Student: A methionine juts from one of this target's helices, where both helices of a starting minibinder meet it. The target is a Crp/Fnr family transcriptional regulator from Rhodobacterales.

Target: MATGDRPLFKGAGHGGPQRAPPSRLQSFPIFSALSAESLAELAQGMREQQWGPGQLIFARGDAGDQMFAILSGRVRLTLSSARGREIVLRTLGPLDILGETALIDGEPRSADATAAEATSCLVLHRARFEAVAQRRPDIGMAMARHLCSNLRETNFQMESIALYDLQTRLVRFLLHTLAHMPDTGQGNLRRLTLSVSQAEVSAILGASRPKISQAFQTLISVGAIRRDGDALLCDMATLTDLCEGPAD

Starting binder: MFDDEKFELLLYYFFFFQEIARSFLKFFLKFFKKGNSSFEDLGEIQRDLFQAFYEFLNVFSRFFERQ

Computed backbone of the complex, before any changes:
């Protein structure tokens, strides 16, 4: 079996990660307002890398000298609780970035990042980011706006956990997920394919799996959602009405 | 009163917010101290940061008000 190490394609053993063309970066909201020169300089420093499902991208406590821009797949940012439960701080998908805080402040990674499915990212190293950001003020401003957006996202999660019951947290989660999806239709019914399992929803919302299952059933019973194959049909008016009912 | 999982989760988000804010402050000091960004752009970012902190404190106030 001496030929078992031959690649299926002649170039498979020679190539490193592919460079990103600048146009791929423009699709990312963080980079969308950058000048062509800034996009080109960032792209020169980026390389594509892949992870399989369940593969760790970085661990809490690692030195963090890279950031990642997700091209495809999904990444979970997680911690283990004192009771050993997985706590999901954020779930990130295509066109999101991660790993930038440790790259910026030089502190160890504050959470685990795990590929929830087959995931591909553009990877940018600290030295390149710092060099480009010093020359190109629009990159620095884009990062500042991104960090503010992350603070708002964190506030949303804190508000959900601190102030709302599980039913409302689930409604808020669905509406939030829908708001961050490309609009696939116009009208009251929107189709949602959740990329996370009910076990992951349990970790996100801080409730047991049976309570999550019951919360979903309640939404089905009142007509807020309906199963459609592997997706949910979401009644936006009903979900919005349910969201507007927290006690004052 | 407190669900132990709910309180623990809230604490982790509190520290996560603080890390992002700290990272922002270090970034601001490193990249904006030379004054090569527009004054209007810097003011916008400062207002957004203060609004995020105000919202953060408001969540805390409302949470403890309910205890």
């Amino acid at each position: 079996m001496a030929t078992g190490d031959r690649p299926l394609f002649k170039g498979a053993g020679h190539g490193g990660p592919q460079r990103a063309p600048p146009s791929r970066l423009q699709s990312f909201p963080i980079f969308s307002a950058l000048s062509a020169e800034s996009l080109a300089e960032l792209a020169q420093g980026m390389r594509e890398q892949q992870w399989g499902p369940g593969q760790l991208i970085f661990a809490r406590g690692d030195a963090g000298d890279q950031m990642f821009a997700i091209l495809s797949g999904r990444v979970r940012l997680t911690l283990s609780s004192a009771r050993g439960r997985e706590i999901v701080l954020r779930t990130l998908g295509p066109l999101d970035i991660l790993g930038e805080t440790a790259l910026i402040d030089g502190e160890p990674r504050s959470a685990d990042a795990t590929a929830a499915e087959a995931t591909s990212c553009l990877v940018l190293h600290r030295a390149r980011f710092e060099a480009v950001a010093q020359r190109r003020p629009d990159i620095g401003m884009a990062m500042a706006r991104h960090l503010c957006s992350n603070l708002r996202e964190t506030n949303f999660q804190m508000e959900s956990i601190a102030l709302y019951d599980l039913q409302t947290r689930l409604v808020r989660f669905l509406l939030h997920t829908l708001a961050h999806m490309p609009d696939t239709g116009q009208g009251n019914l929107r189709r949602l394919t959740l990329s996370v399992s009910q076990a992951e929803v349990s970790a996100i919302l801080g409730a047991s799996r049976p309570k999550i299952s019951q919360a979903f059933q309640t939404l089905i019973s009142v007509g807020a959602i309906r199963r459609d194959g592997d997706a949910l049909l979401c009644d936006m008016a009903t979900l919005t009405d349910l969201c507007e009912g927290p006690a004052d | 009163m407190f669900d132990d999982e709910k309180f623990e989760l809230l604490l982790y988000y509190f520290f996560f917010f603080q890390e992002i804010a700290r990272s922002f402050l270090k970034f601001f000091l490193k990249f904006f101290k030379k004054g090569n960004s527009s004054f209007e752009d810097l003011g916008e970012i400062q207002r957004d940061l203060f609004q995020a902190f105000y919202e953060f404190l408001n969540v805390f106030s409302r949470f403890f008000e309910r205890q």

Tutor: That is the target's M158. All the structures and binding outcomes we discuss are computed, and none is measured.

Student: The first design changes the binder's D to Q at position 41, E to Y at 55 and F to I at 63. D41 touches the target's M141 and pairs with R145, E55 grazes N155, and F63 rests on A162.

Tutor: It is predicted to bind worse. Y55 gains a hydrogen bond to the target's E159 and I63 keeps A162, but neutral Q41 loses the salt bridge, a possible cause.

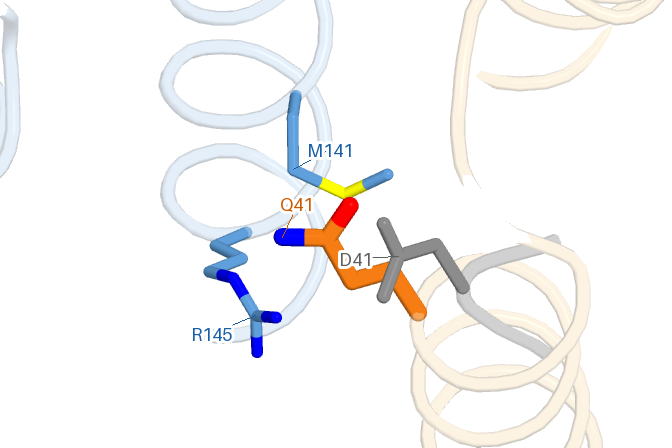
D to Q at position 41 beside the target's M141 and R145, with old side chain gray, new orange and target blue. Here and below, any dashes link polar atoms that lie close in one sampled model; the description keeps to bonds found in a majority of the models.

Student: From the start again, what about I to D at 20, S to N at 23, L to F at 42 and E to Q at 44? On the target, I20 lies against N150 and L151, S23 hydrogen-bonds to T101's backbone, L42 brushes M141, and E44 pairs with R145.

Tutor: The modelled interface deteriorates sharply. N23 loses its hydrogen bond, while F42 and Q44 make no lasting contact. D20 bonds to the target's T154, but holding a carboxylate against L151 is probably costly.

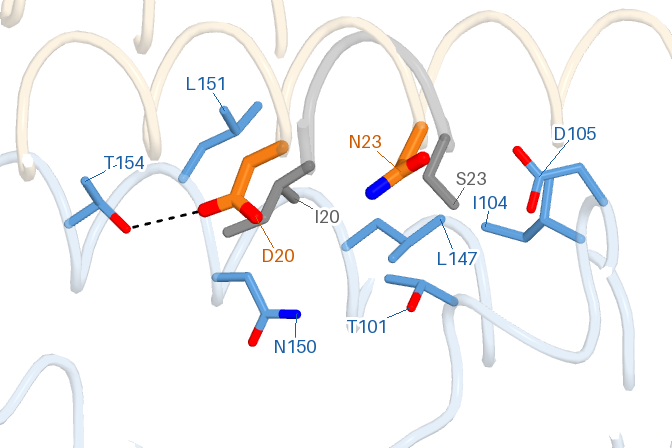
I to D at 20 and S to N at 23, near the target's T101, D105, L151 and T154.

Student: And A to Y at 21, L to S at 42 and E to L at 44? A21 just reaches the target's L151, L42 grazes M141, and E44 has that salt bridge.

Tutor: Together they are predicted to be harmless, though no gain. Y21 settles on the target's L151, while S42 and L44 hold nothing steadily. Both salt bridges to R145 vanish, so they seem dispensable here.

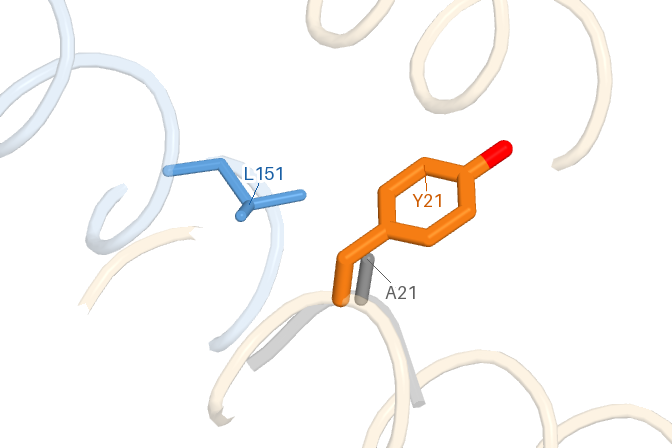
A to Y at 21, beside the target's L151.

Student: Suppose we change F to Q at 16, F to Y at 32, E to N at 55 and R to Y at 66. F16 covers the target's L89 and R90, F32 touches M141, E55 skims N155, and R66 bonds to L163's backbone.

Tutor: That set is predicted to be harmful. Q16 shifts to the target's T154, Y32 loses M141, and N55 and Y66 only graze their partners. Neighbouring binder residues also slip from I87, suggesting that weaker packing on the target's strands contributes.

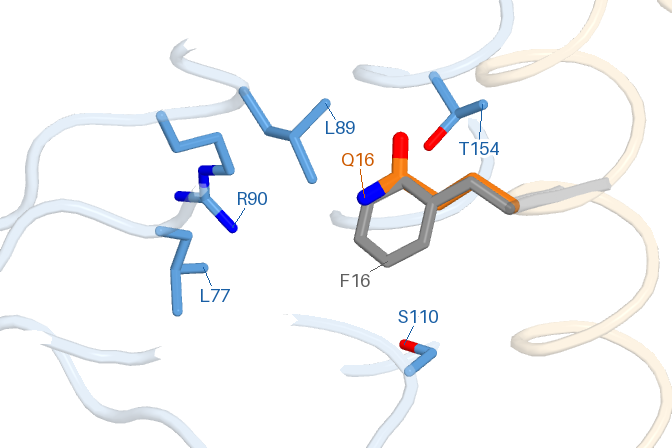
F to Q at 16, with the target's L89, R90 and T154.

Student: What of S to Y at 23 alone? The serine sits against the target's T101 and D105, bonded to T101's backbone.

Tutor: Predicted binding is worse. Y23 spreads across the target's E100, T101, I104, D105 and L147, but the binder's Y13 and K26 each lose a backbone hydrogen bond. The rigid ring may nudge the helix out of place.

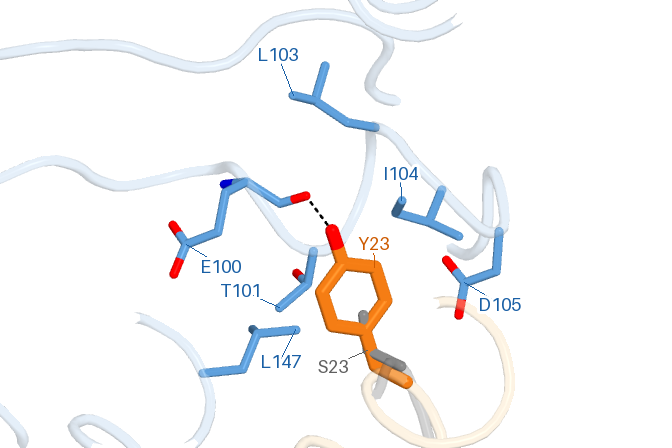
S to Y at 23, among the target's E100, T101, I104, D105 and L147.

Student: How about A to N at 52? The alanine touches the target's L151, and its backbone bonds to N155.

Tutor: This mutation is predicted to be helpful, and the design becomes the current lead. N52 keeps those contacts and adds hydrogen bonds to the target's N155 and R152's backbone. Its amide likely satisfies polar groups that a methyl cannot.

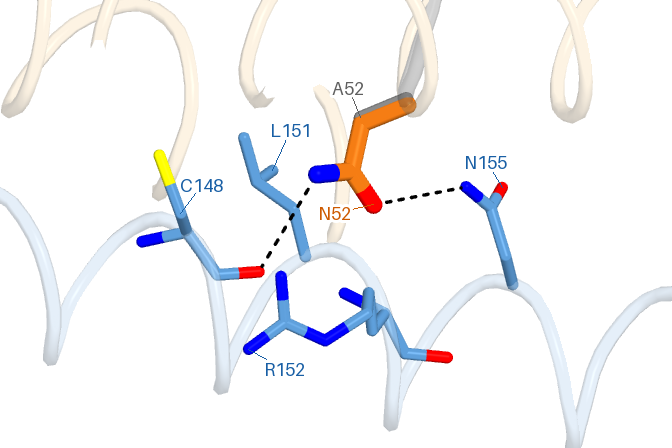
A to N at 52, beside the target's L151, R152 and N155.

Student: On that lead, take D to Q at 4, F to E at 15 and F to L at 27. D4 hardly reaches the target's R83, F15 has no stable partner, and F27 meets I104, F129, G140 and M143.

Tutor: The modelled interface improves, so all three carry forward. Q4 and E15 make no steady contact, while L27 fits against the target's I104, M143 and A144. Nearby binder residues gain packing, so the smaller leucine may let the helix sit closer, though its effect isn't isolated.

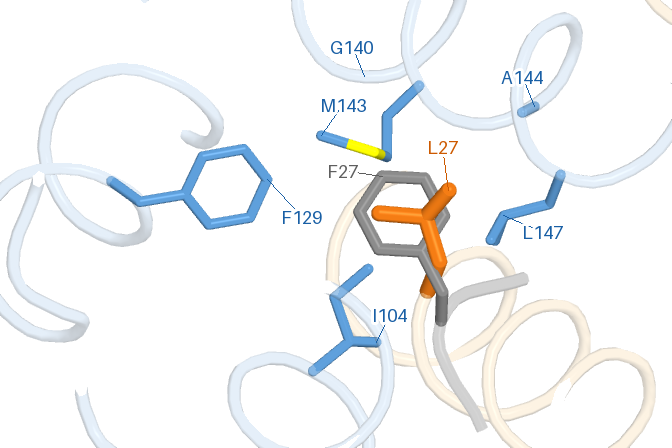
F to L at 27, among the target's I104, F129, M143 and A144.

Student: Now Y to F at 13, F to L at 24, D to S at 48 and V to I at 59? On the target, Y13 bonds to V88's backbone and lies on L89, M158 and I161. F24 covers A144, L147 and C148, D48 pairs with R152, and V59 touches M158 and E159.

Tutor: This is predicted to bind better and becomes the current lead. F13 gives up the hydrogen bond but gains the target's I87, L24 keeps A144 and L147, S48 hydrogen-bonds to R152, and I59 adds N155. Better nonpolar fit may outweigh the lost bond and salt bridge.

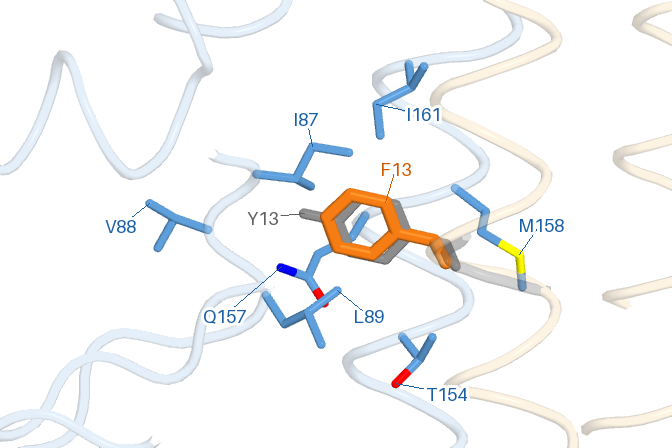
Y to F at 13, with the target's I87, V88, L89, M158 and I161.

Student: What follows from E to H at 19, F to L at 31 and S to V at 37? E19 bonds to the target's T101 and S110, close to D105. F31 touches G140, and S37, in the binder's loop, has no regular partner.

Tutor: The trio is predicted to be helpful and joins the current lead. H19 still bonds to the target's T101, L31 keeps G140, and V37 picks up M141. Relieving repulsion from acidic D105 and covering that methionine could both contribute.

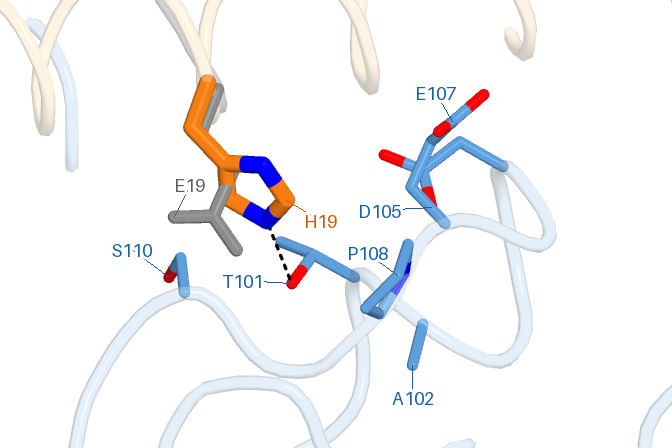
E to H at 19, near the target's T101, D105 and S110.

Student: Consider F to S at 17, K to Y at 30, D to W at 41 and E to K at 55. F17 spans the target's L151, T154, N155 and M158, K30 bonds to I104's backbone, D41 pairs with R145, and E55 touches N155.

Tutor: The modelled interface deteriorates. K55 pairs with the target's E159 and W41 trades its salt bridge for packing, but Y30 loses its bond and S17 retains only T154. Removing a central ring probably leaves a gap.

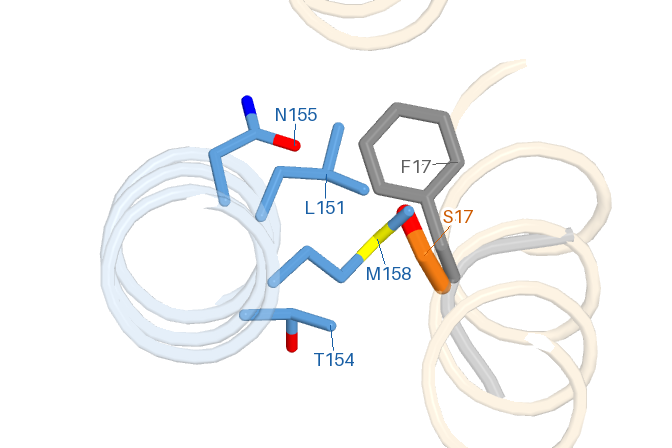
F to S at 17, facing the target's L151, T154, N155 and M158.

Student: And L to V at 10, Y to G at 12 and S to K at 23? L10 contacts the target's M158, I161 and A162, Y12 covers L79, S81 and I87, and S23 touches T101 and D105.

Tutor: Predicted binding is about level, so the lead stays. V10 keeps only the target's A162 and G12 nearly lets go, but flexible K23 forms salt bridges with D105 and E107. Gains and losses may cancel.

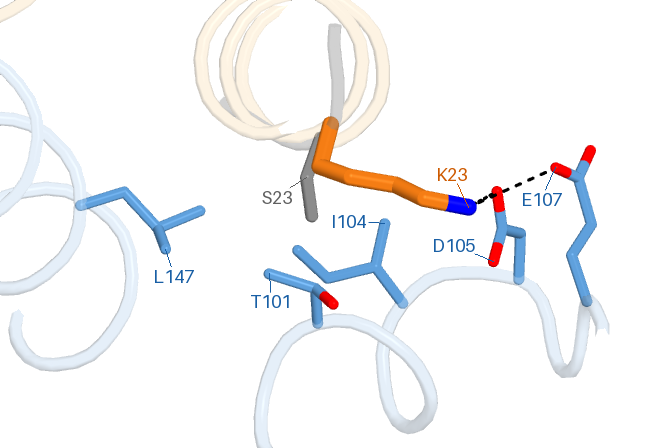
S to K at 23, near the target's T101, D105 and E107.

Student: What about S to L at 23, L to Y at 24 and I to F at 45? S23 sits as before, L24 meets the target's A144, L147 and C148, and I45 lies along M141, A144, R145 and C148.

Tutor: These are predicted to be harmful together. L23 adds the target's I104 and Y24 adds L151, but F45 loses steady contact and the binder's H19 leaves T101. Crowding is a plausible explanation.

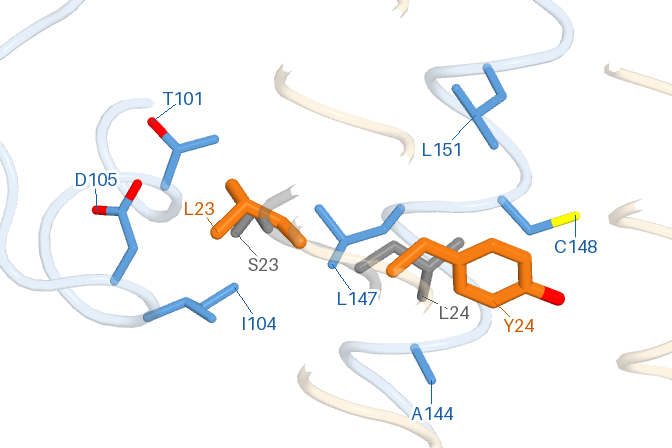
L to Y at 24 and S to L at 23, with the target's I104, A144, L147 and L151.

Student: Then A to F at 21, E to N at 55 and F to Y at 63? They touch the target's L151, N155 and A162, respectively.

Tutor: The prediction hardly moves, and the lead stands. The new rings keep the same partners and N55 loosens, so the added bulk apparently buys little.

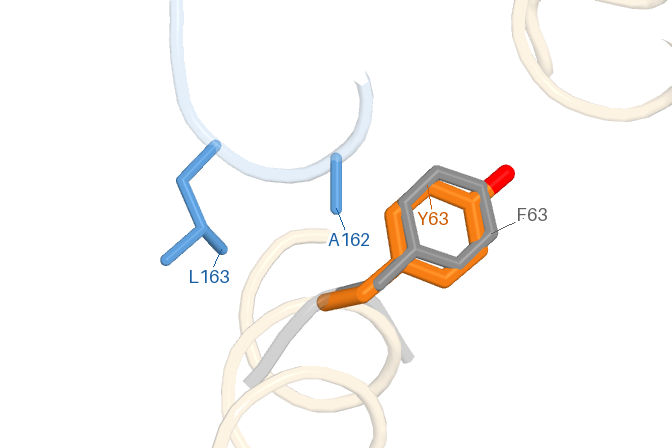
F to Y at 63, beside the target's A162 and L163.

Student: Does R to K at 66 matter? The arginine rests on the target's L163 and bonds to its backbone.

Tutor: It is predicted to be harmless, without displacing the lead. K66 loses the packing but keeps the hydrogen bond, which may be enough.

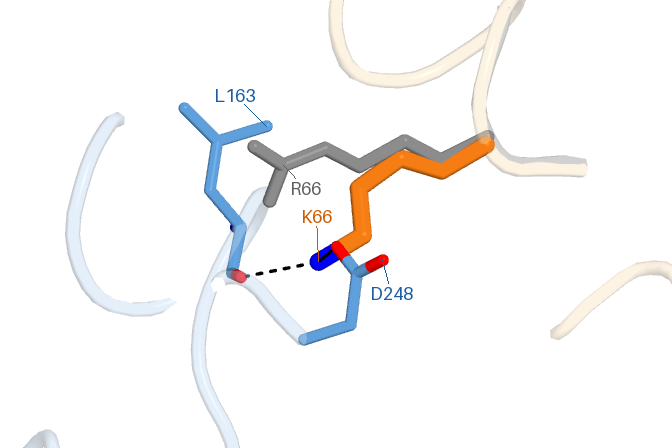
R to K at 66, beside the target's L163.

Student: And F to Q at 13, E to F at 15 and H to D at 19? F13 nestles among the target's L89, Q157, M158 and I161, E15 now pairs with the target's R60, and H19 bonds to T101.

Tutor: Modelled binding is much the same, so none is kept. F15 loses the salt bridge, D19 bonds to the target's S110, and Q13 bonds to R90 and L89's backbone. Those polar contacts may offset the lost packing.

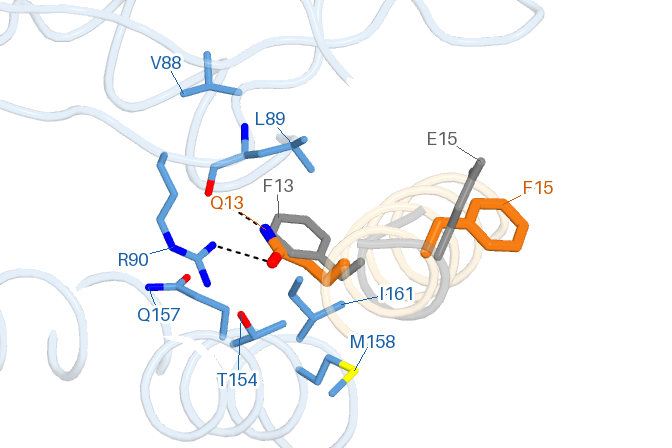
F to Q at 13 and E to F at 15, near the target's L89, R90 and M158.

Student: Which design is best overall?

Tutor: The lead that gained H19, L31 and V37. It is predicted to bind far better than the start, with a confidently modelled interface.

Its sequence: MFDQEKFELLLYFFEFFQHIARSLLKLFLKLFKKGNVSFEDLGEIQRSLFQNFYEFLNIFSRFFERQ

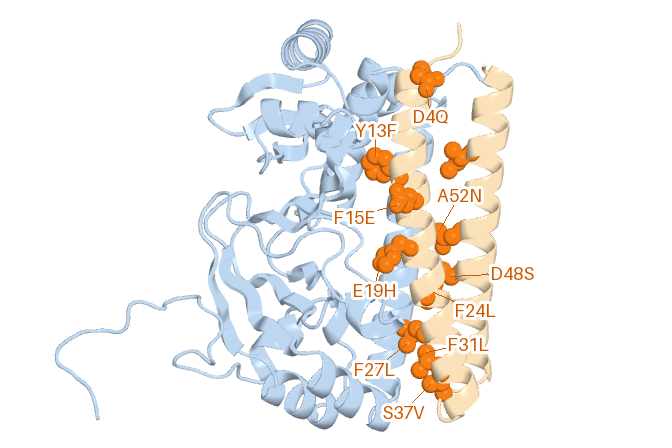
The final complex, target pale blue and binder pale orange, with changed side chains as orange spheres.

Student: So what does this target want?

Tutor: The predictions favor nonpolar cover along its helix from M141 to A162 and over the neighbouring strands. That means binder rings at 16 and 17, and aliphatic side chains at 20, 24, 27, 45 and 59, although grouped mutations leave individual contributions uncertain. The clearest single gain is asparagine at 52, bonding to the target's R152 and N155. Binder position 13 accepts phenylalanine or, in combination, glutamine, and 66 takes arginine or lysine. Facing the target's acidic D105 and E107, position 23 suits serine and appears to tolerate lysine. The predictions argue against tyrosine at 23 and, less firmly, against an acid at 20, a ring at 45, or polar replacements at 16 and 17.